The starting design is a nanobody (VHH) of 124 residues, modelled against an XRE family transcriptional regulator from Pseudomonadota, or possibly one domain of it. Every structure and outcome here is a computed prediction, and none comes from an experiment.

Target sequence: MRIDARYLKQLRRYRGLSQERLSDGCIDAGHYVSLSSIKRAEAGKCILYRTAGNLARYFNISVESLMGKDD

Starting nanobody: QVQLVESGGGLVQAGDSLRLACAASGIIPIINHMGWFRQAPGKEREYIARIEVRARNTYYADSVKGRYTISRDNAKNTAYLQMNSLKPEDTANYYCAAKLAFIPPTNDPKDWYWGQGTQVTVSS

Computed backbone of the complex, before any changes:
């Protein structure tokens, strides 16, 4: 599945996180997301549904909000 | 920081319609929900409606379902509350509210950013 790469980058940058620190934060919170998955997502490539779900849980938003309505 | 400015309040008669607006400024991209609450004198602040900004799902309290519609103009970062078939019991101070991403899904008032409020008075 594909999420809004620009929005993910905005969420990450608002918290002052590198891609690596975002991955570490997700893992530490119990929501496994690899660094490679974050790089793929911010490059606009497809990721697993479970990976998108774990990102959404980390940010306390819906997966639909990560995707955006107009995708 | 998020700033919210409500407008559109006033005095109307029972059966009238009124449209409230809430303009958001500040850290707009991370606003996850916008919503409306109201508070009548001597009562607790009551949830009315909210919209998920990006997913565009809407939710309503039972007390206003069917009479109120929440919407948002994404280009203006403005939420609207269309209030139809107004009753004297709808008289209250109406507050715009916003909740950011990262904030747990709670109804705790301290988890929301609040506007100053706009008064709606419905006479019989």
């Amino acid at each position: 599945m594909r999420i809004d790469a620009r929005y993910l980058k905005q969420l990450r940058r608002y918290r002052g996180l590198s891609q690596e620190r975002l991955s570490d934060g997700c893992i530490d919170a119990g929501h496994y997301v690899s660094l490679s998955s974050i790089k793929r997502a911010e490059a606009g490539k497809c990721i697993l549904y479970r990976t998108a779900g774990n990102l959404a849980r980390y940010f306390n938003i819906s997966v639909e909000s990560l995707m955006g309505k107009d995708d | 920081q998020v700033q919210l400015v409500e407008s559109g309040g006033g005095l109307v008669q029972a059966g009238d319609s009124l449209r409230l607006a809430c303009a958001a400024s500040g850290i707009i991209p991370i606003i996850n929900h916008m919503g409306w609450f109201r508070q009548a004198p001597g009562k607790e602040r009551e949830y009315i409606a909210r919209i998920e900004v990006r997913a565009r799902n809407t939710y309503y309290a039972d007390s206003v379902k069917g009479r109120y519609t929440i919407s948002r103009d994404n280009a203006k970062n403005t939420a609207y509350l269309q209030m139809n078939s107004l009753k004297p019991e709808d008289t209250a101070n109406y507050y715009c509210a916003a909740k950011l991403a990262f904030i747990p899904p709670t109804n705790d008032p301290k988890d929301w950013y609040w506007g100053q409020g706009t008064q709606v008075t419905v006479s019989s």

Residues are numbered sequentially along each chain, not by an antibody scheme. All three of the binder's CDR loops meet the target. In CDR1, Ile27 and Ile30 rest against the target's helical Tyr14, Pro29 against Gln10, and Asn32 against Ile61.

In CDR2, Glu52 hydrogen-bonds to target Ser62, while Ala55 and Arg56 lie against target Glu64 and Lys69. Binder Arg54 forms a salt bridge with Asp4, touches Tyr7 and Ser65, and hydrogen-bonds to the backbone of Ser65 and Lys69.

In CDR3, Phe102 sits among target Leu11, Tyr14, Arg15 and Phe59, and its backbone hydrogen-bonds to Phe59 and Asn60. Each step makes one substitution in the best design so far and is compared with that design.

## Step 1: I30T

Q: Binder Ile30, in CDR1, rests against target Tyr14. Would I30T be predicted to loosen the binder's grip?

A: Yes, the predicted grip loosens, and Ile30 stays. Threonine still reaches Tyr14, but it is smaller and more polar, so it probably covers the aromatic ring less well.

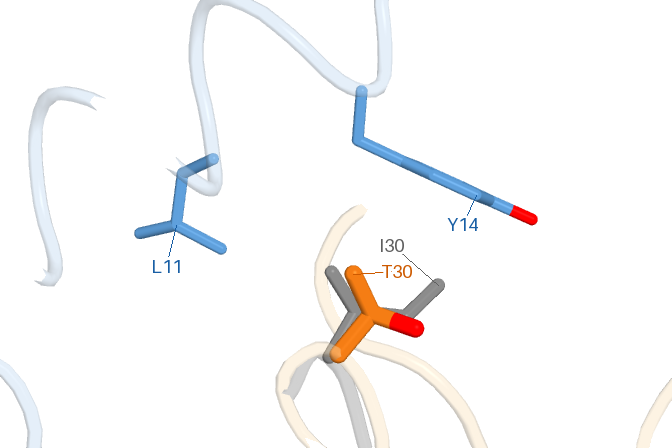
I30T near target Leu11 and Tyr14, with the old side chain gray, the new one orange and target residues blue. These views use one predicted model apiece and draw its polar contacts as dashes; the text goes by what most predictions agree on, which may be fewer bonds.

## Step 2: A101Y

Q: Binder Ala101, in CDR3, only grazes target Tyr7, Leu11, Phe59 and Ile61. Does predicted binding rise after A101Y?

A: No, it falls sharply, and Ala101 stays. The variant cannot be placed on the target with confidence. The space around alanine's methyl group may be too tight for a ring.

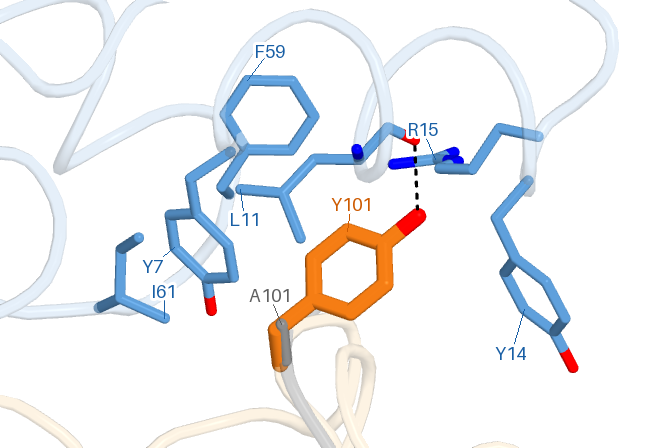
A101Y with target Tyr7, Leu11, Phe59 and Ile61.

## Step 3: F102Y

Q: Binder Phe102, in CDR3, nestles among target Leu11, Tyr14, Arg15 and Phe59. Following F102Y, how does predicted binding compare?

A: It is better, and F102Y is carried forward. Tyrosine keeps the old contacts, reaches target Tyr58 and hydrogen-bonds to the backbone of Leu11. Binder Pro105 also meets target Asn60. The added hydroxyl likely anchors a ring that already fits.

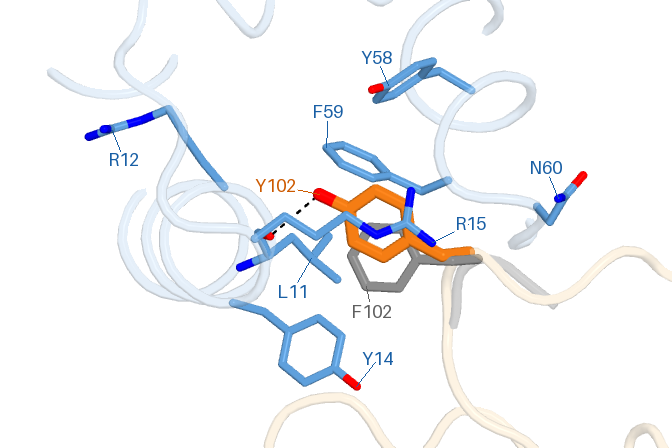
F102Y among target Leu11, Tyr14, Arg15, Tyr58 and Phe59.

## Step 4: Y102G

Q: Binder Tyr102 now spans target Leu11, Tyr14, Arg15, Tyr58 and Phe59. Is the Y102G variant a stronger binder in the model?

A: No, it is predicted to be far weaker, so Tyr102 stays. Glycine makes backbone hydrogen bonds to target Arg15 and Phe59, but all the ring's packing disappears. Binder Ile30 also loses contact with target Leu11, and binder Arg56 a salt bridge to Asp71. Backbone bonds alone seem insufficient here.

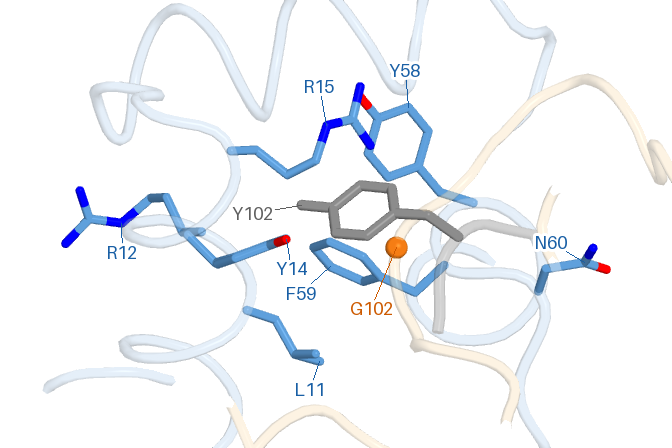
Y102G among target Leu11, Tyr14, Arg15, Tyr58 and Phe59.

## Step 5: N57R

Q: Binder Asn57, in CDR2, hydrogen-bonds to target Glu64. Would N57R be expected to cost the binder grip?

A: No, the predicted grip tightens, and N57R is carried forward. Arginine forms a salt bridge with Glu64, and pairing opposite charges plausibly explains the gain. Binder Asn32 and Glu52 also gain hydrogen bonds, to the target's Asn60 backbone and Ser65 respectively, while binder Pro105 leaves Asn60.

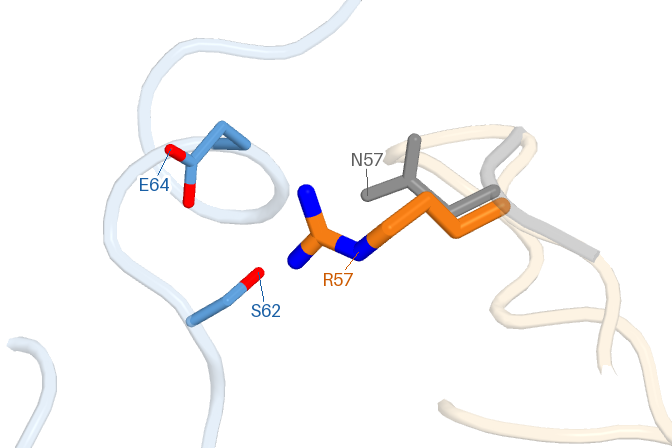
N57R beside target Ser62 and Glu64.

## Step 6: I28T

Q: Binder Ile28, in CDR1, has no lasting contact with the target. Does computed binding rise after I28T?

A: No, it falls, and Ile28 stays. Threonine makes no lasting contact either, and binder Arg56 slips off target Lys69. The contacts do not really explain the result, though isoleucine may help shape CDR1.

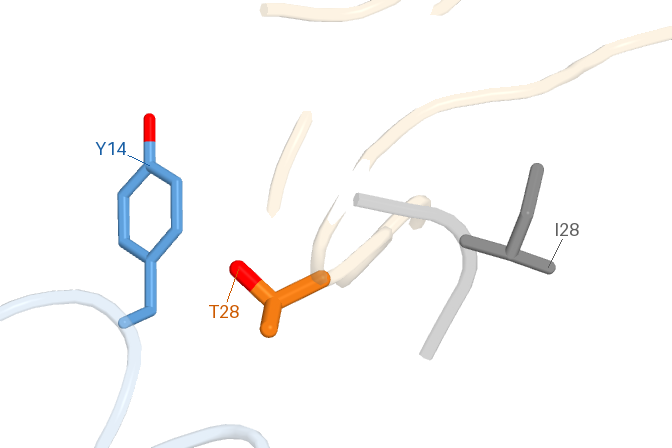
I28T near target Tyr14, with the old binder laid onto the new pose.

## Step 7: A101S

Q: Binder Ala101 lightly brushes target Tyr7, Leu11, Phe59 and Ile61. How does the A101S variant compare in predicted binding?

A: It is far worse, so Ala101 stays. Serine brushes the same residues, but binder Tyr102 loses its hydrogen bond and packing with target Leu11. Binder Asn32 trades the target's Asn60 backbone for Ser65, and binder Pro29 meets Tyr14. A hydroxyl probably suits this mostly nonpolar spot poorly and disturbs the neighbouring tyrosine.

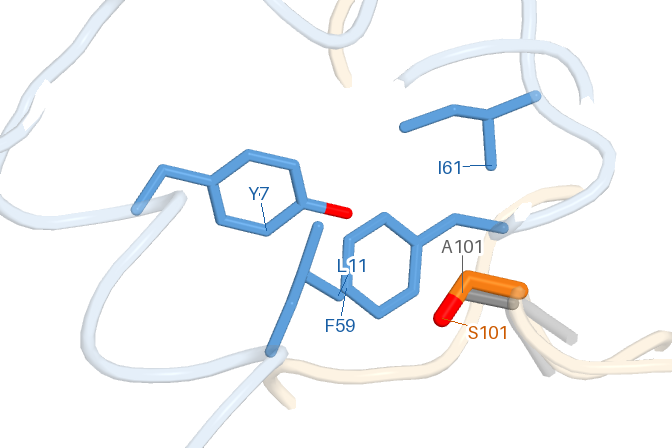
A101S with target Tyr7, Leu11, Phe59 and Ile61.

## Step 8: E52H

Q: Binder Glu52, in CDR2, hydrogen-bonds to target Ser62 and Ser65. Is E52H predicted to make a stronger binder?

A: No, a much weaker one, and Glu52 stays. The model finds no reliable arrangement for the complex. Glutamate's carboxylate can accept hydrogen bonds from both serines, a geometry that histidine's ring probably cannot copy.

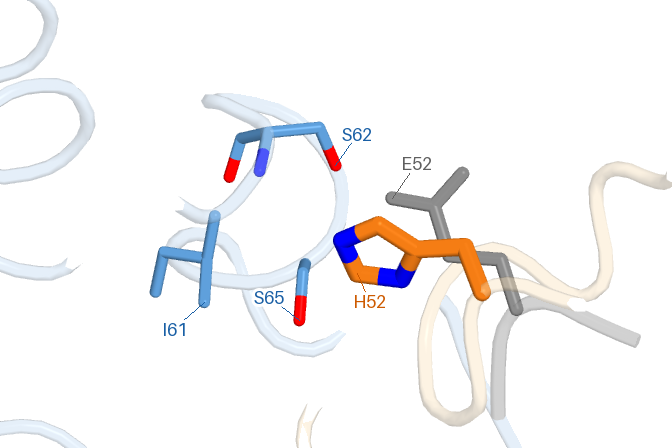
E52H near target Ile61, Ser62 and Ser65.

## Step 9: Y102H

Q: The ring of binder Tyr102 lies between target helices and hydrogen-bonds to the Leu11 backbone. Would Y102H loosen the modelled grip?

A: Yes, greatly, so Tyr102 stays. Histidine touches and hydrogen-bonds to target Arg15 and keeps the backbone bond to Phe59, but loses the other contacts. Binder Pro29 and Arg56 also leave target Gln10 and Lys69. The smaller, more polar ring seems a poor match for this largely hydrophobic pocket.

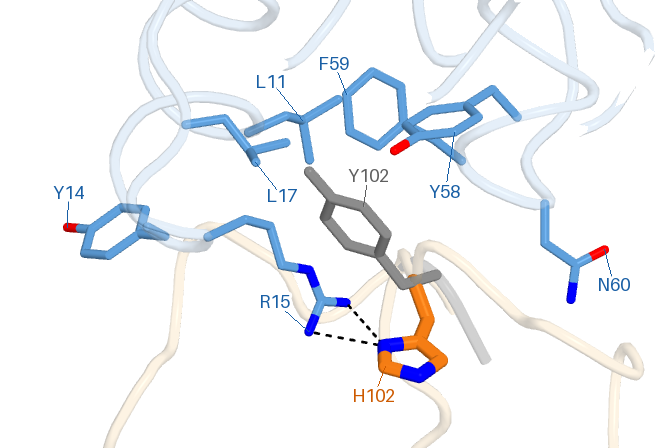
Y102H among target Leu11, Tyr14, Arg15, Tyr58 and Phe59.

## Step 10: K99L

Q: Binder Lys99, in CDR3, makes no consistent contact with the target. Does predicted binding rise after K99L?

A: Yes, it rises, and K99L is carried forward. Leucine makes no consistent contact either, but binder Pro104 now rests against target Asn60. The benefit is presumably indirect, perhaps through the way CDR3 sits.

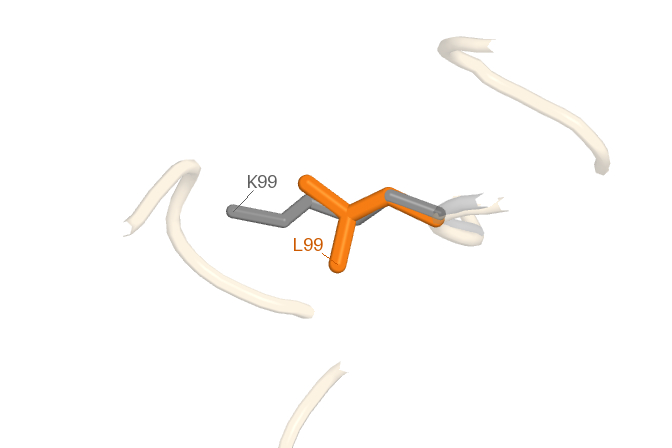
K99L, with no target residue close enough to be drawn.

## Step 11: Y102L

Q: Binder Tyr102 contacts target Leu11, Tyr14, Arg15, Tyr58 and Phe59. Following Y102L, how does computed binding compare?

A: It is worse, and Tyr102 stays. Leucine retains target Arg15, Tyr58, Phe59 and the backbone bonds to Phe59 and Asn60, but loses Leu11 and Tyr14. Being hydrophobic appears not to be enough without tyrosine's reach and hydroxyl.

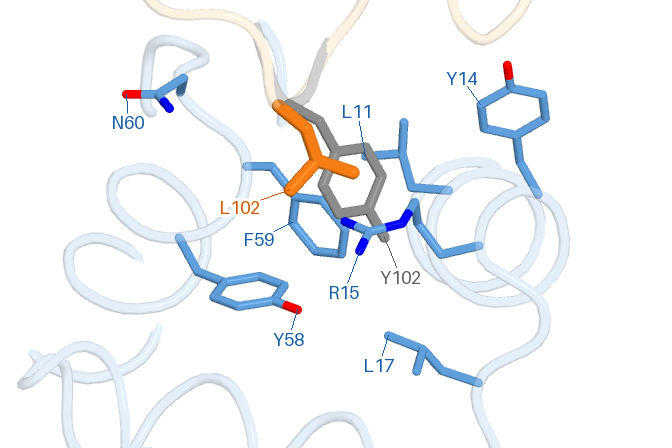
Y102L among target Leu11, Tyr14, Arg15, Tyr58 and Phe59.

## Step 12: I27K

Q: Binder Ile27, in CDR1, leans on target Tyr14. Is the I27K variant expected to bind more strongly?

A: No, it is predicted to be far weaker, and Ile27 stays. Its position on the target becomes uncertain. A flexible, charged side chain probably disrupts the nonpolar cover that CDR1 gives Tyr14.

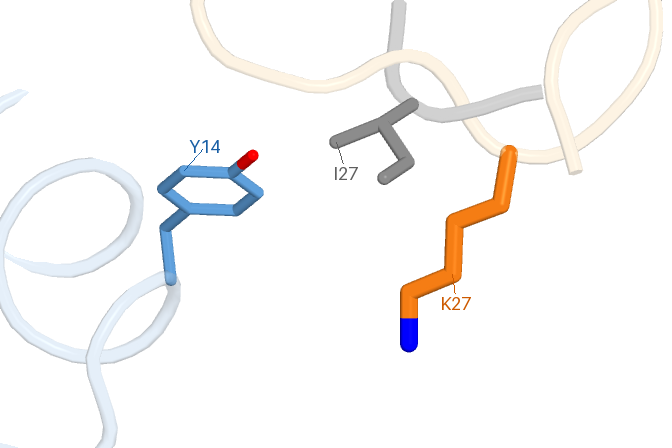
I27K near target Tyr14, with the variant laid onto the earlier design's pose.

## Step 13: P29F

Q: Binder Pro29, in CDR1, touches target Gln10. Would P29F be predicted to weaken the hold on the target?

A: No, the predicted hold tightens, and P29F is carried forward. Phenylalanine keeps Gln10 and also reaches target Tyr14, one helical turn along. The larger ring likely helps by covering more of this face of the helix.

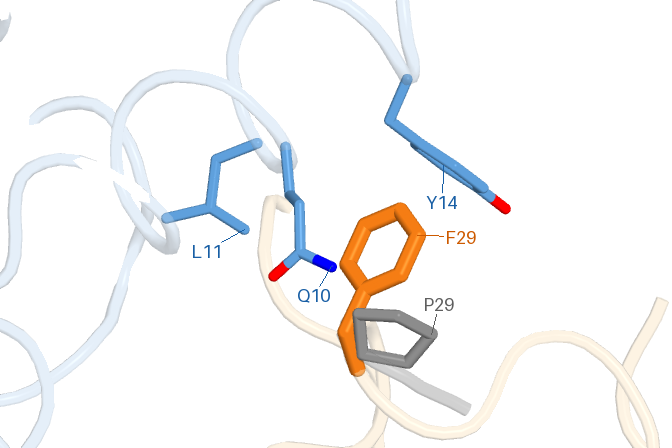
P29F beside target Gln10, Leu11 and Tyr14.

## Step 14: E52S

Q: Binder Glu52 bridges target Ser62 and Ser65 with hydrogen bonds. Does modelled binding rise after E52S?

A: No, it drops steeply, so Glu52 stays. No trustworthy pose emerges. Serine can form hydrogen bonds but is short and uncharged. Together with the histidine result, this suggests the site needs glutamate's reach and carboxylate.

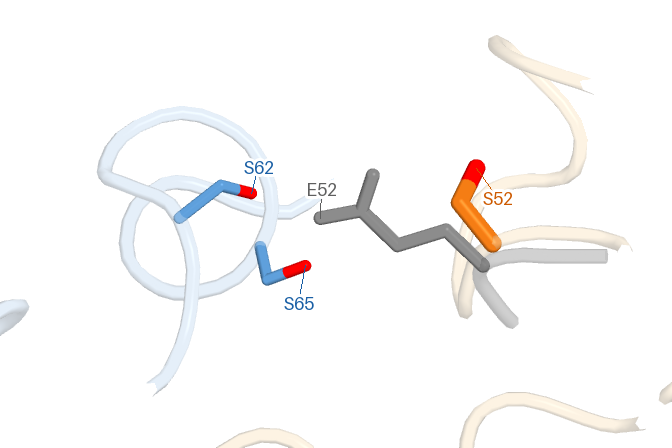
E52S near target Ser62 and Ser65, with the variant laid onto the earlier design's pose.

## Step 15: Y102L with Phe29 present

Q: Binder Tyr102 keeps its contacts from target Leu11 across to Phe59, and the binder now carries Phe29. How does Y102L compare in predicted binding here?

A: It is far worse, and Tyr102 stays. Leucine again loses target Leu11 and Tyr14, and this time Tyr58 too, while binder Pro104 leaves Asn60. The backbone bonds survive. The extra packing in CDR1 apparently cannot make up for the missing tyrosine.

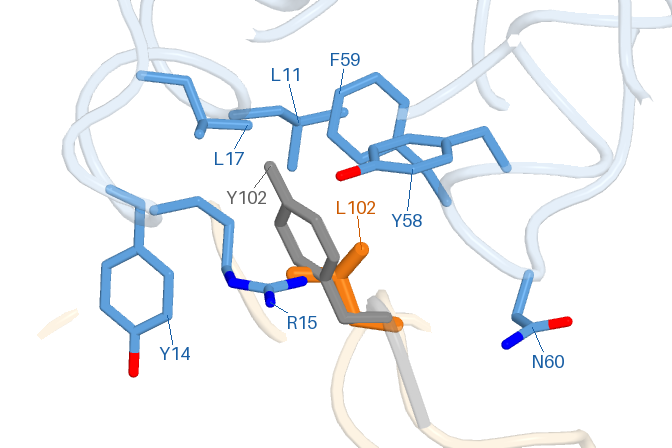
Y102L among target Leu11, Tyr14, Arg15, Tyr58 and Phe59.

## Step 16: I30F

Q: Binder Ile30 lies against target Tyr14. Does I30F give a stronger binder in the model?

A: No, the predicted binding is far weaker, and Ile30 stays. Phenylalanine touches target Gln10, Leu11 and Tyr14, but binder Tyr102 loses its packing against Leu11. The new ring may crowd the tyrosine, gaining contacts at the expense of a more valuable one.

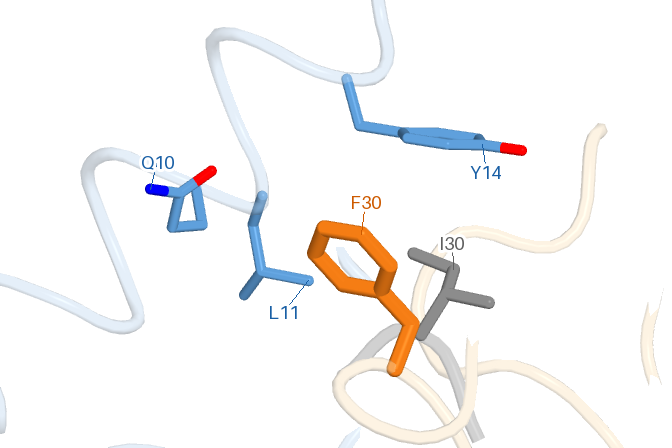
I30F beside target Gln10, Leu11 and Tyr14.

## Step 17: R56E

Q: Binder Arg56, in CDR2, lies alongside target Lys69. Would R56E be expected to loosen the grip?

A: No, the predicted grip is about the same, and Arg56 stays. Glutamate keeps the contact and adds a salt bridge to Lys69. That lysine is in the target's tail, where flexibility and the neighbouring Asp70 and Asp71 may blunt any benefit.

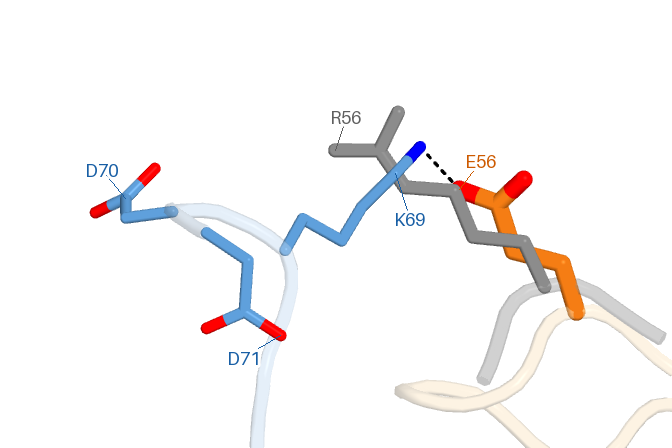
R56E near target Lys69, Asp70 and Asp71.

## Step 18: Y102A

Q: Binder Tyr102 occupies the pocket lined by target Leu11, Tyr14, Arg15, Tyr58 and Phe59. Does predicted binding rise after Y102A?

A: No, it falls, and Tyr102 stays. Alanine still touches target Leu11, Arg15 and Phe59, but loses Tyr14, Tyr58 and the hydrogen bonds to Leu11 and Asn60. Binder Pro104 also leaves Asn60.

Elsewhere, binder Phe29 and Arg54 gain backbone hydrogen bonds to target Tyr7 and Lys69, and binder Arg57 settles against Glu64. These shifts might explain why alanine costs less than leucine does in the same design, which side-chain size alone cannot.

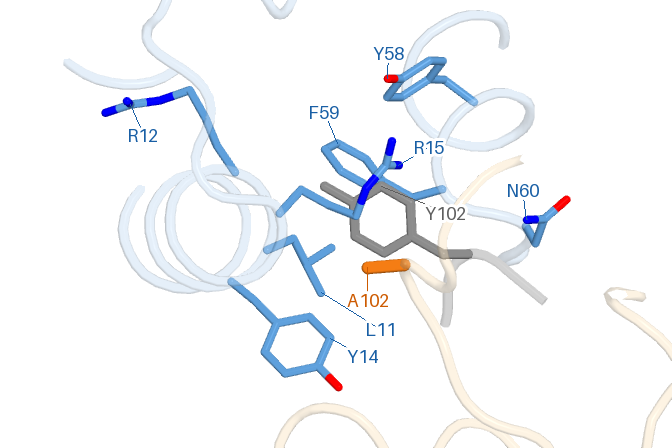
Y102A among target Leu11, Tyr14, Arg15, Tyr58 and Phe59.

## Step 19: R56A

Q: Binder Arg56 touches target Lys69. Following R56A, how does computed binding compare?

A: It is comparable, and Arg56 stays. Alanine has no lasting contact with the target. Since neither reversing the charge nor shortening the side chain matters much, this position seems to contribute little.

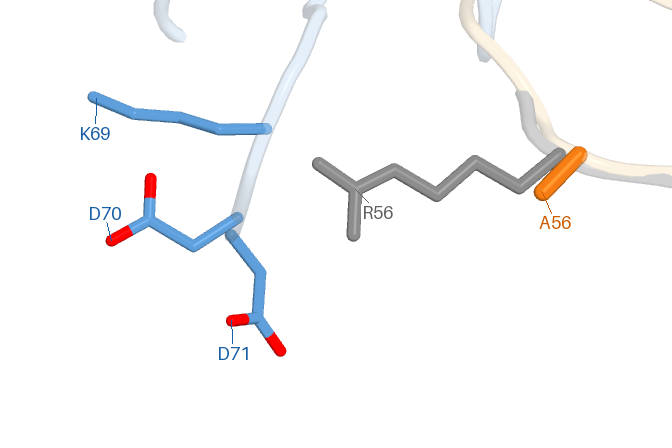
R56A near target Lys69, Asp70 and Asp71.

## The resulting design

The best design overall carries P29F, N57R, K99L and F102Y. It is predicted to bind far better than the starting nanobody, and its interface is modelled with confidence.

Final sequence: QVQLVESGGGLVQAGDSLRLACAASGIIFIINHMGWFRQAPGKEREYIARIEVRARRTYYADSVKGRYTISRDNAKNTAYLQMNSLKPEDTANYYCAALLAYIPPTNDPKDWYWGQGTQVTVSS

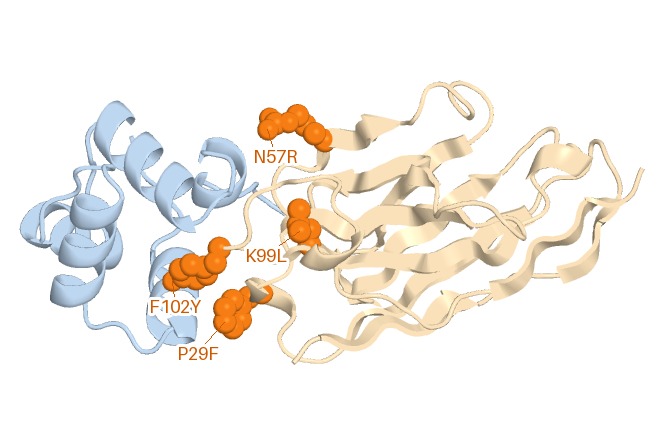
The whole final complex, with the target pale blue, the binder pale orange and the side chains that differ from the start as orange spheres.

## What this target wants

The predictions favor tyrosine at binder position 102, with its ring among target Leu11, Tyr14, Arg15, Tyr58 and Phe59 and its hydroxyl within reach of the Leu11 backbone. Phenylalanine, leucine, histidine, alanine and glycine all fare worse. Next door, position 101 favors small, nonpolar alanine over added bulk or a hydroxyl.

Around target Gln10 and Tyr14, the predictions favor a hydrophobic CDR1, with isoleucine at 27 and 30 and phenylalanine at 29. They disfavor lysine at 27, and either a smaller polar residue or a bulky ring at 30.

On the polar side, they favor binder Glu52 for target Ser62 and Ser65, and binder Arg57 for target Glu64. Binder Arg54 pairs with target Asp4 but is never varied, so its importance is untested. Position 56 tolerates both replacements tried, and its salt bridge to the target's tail brings no clear predicted gain.

Away from direct contact, the predictions favor isoleucine at binder position 28 and leucine at 99. Above all, they argue against substitutions that displace Tyr102 or remove Glu52, even when new contacts appear in exchange.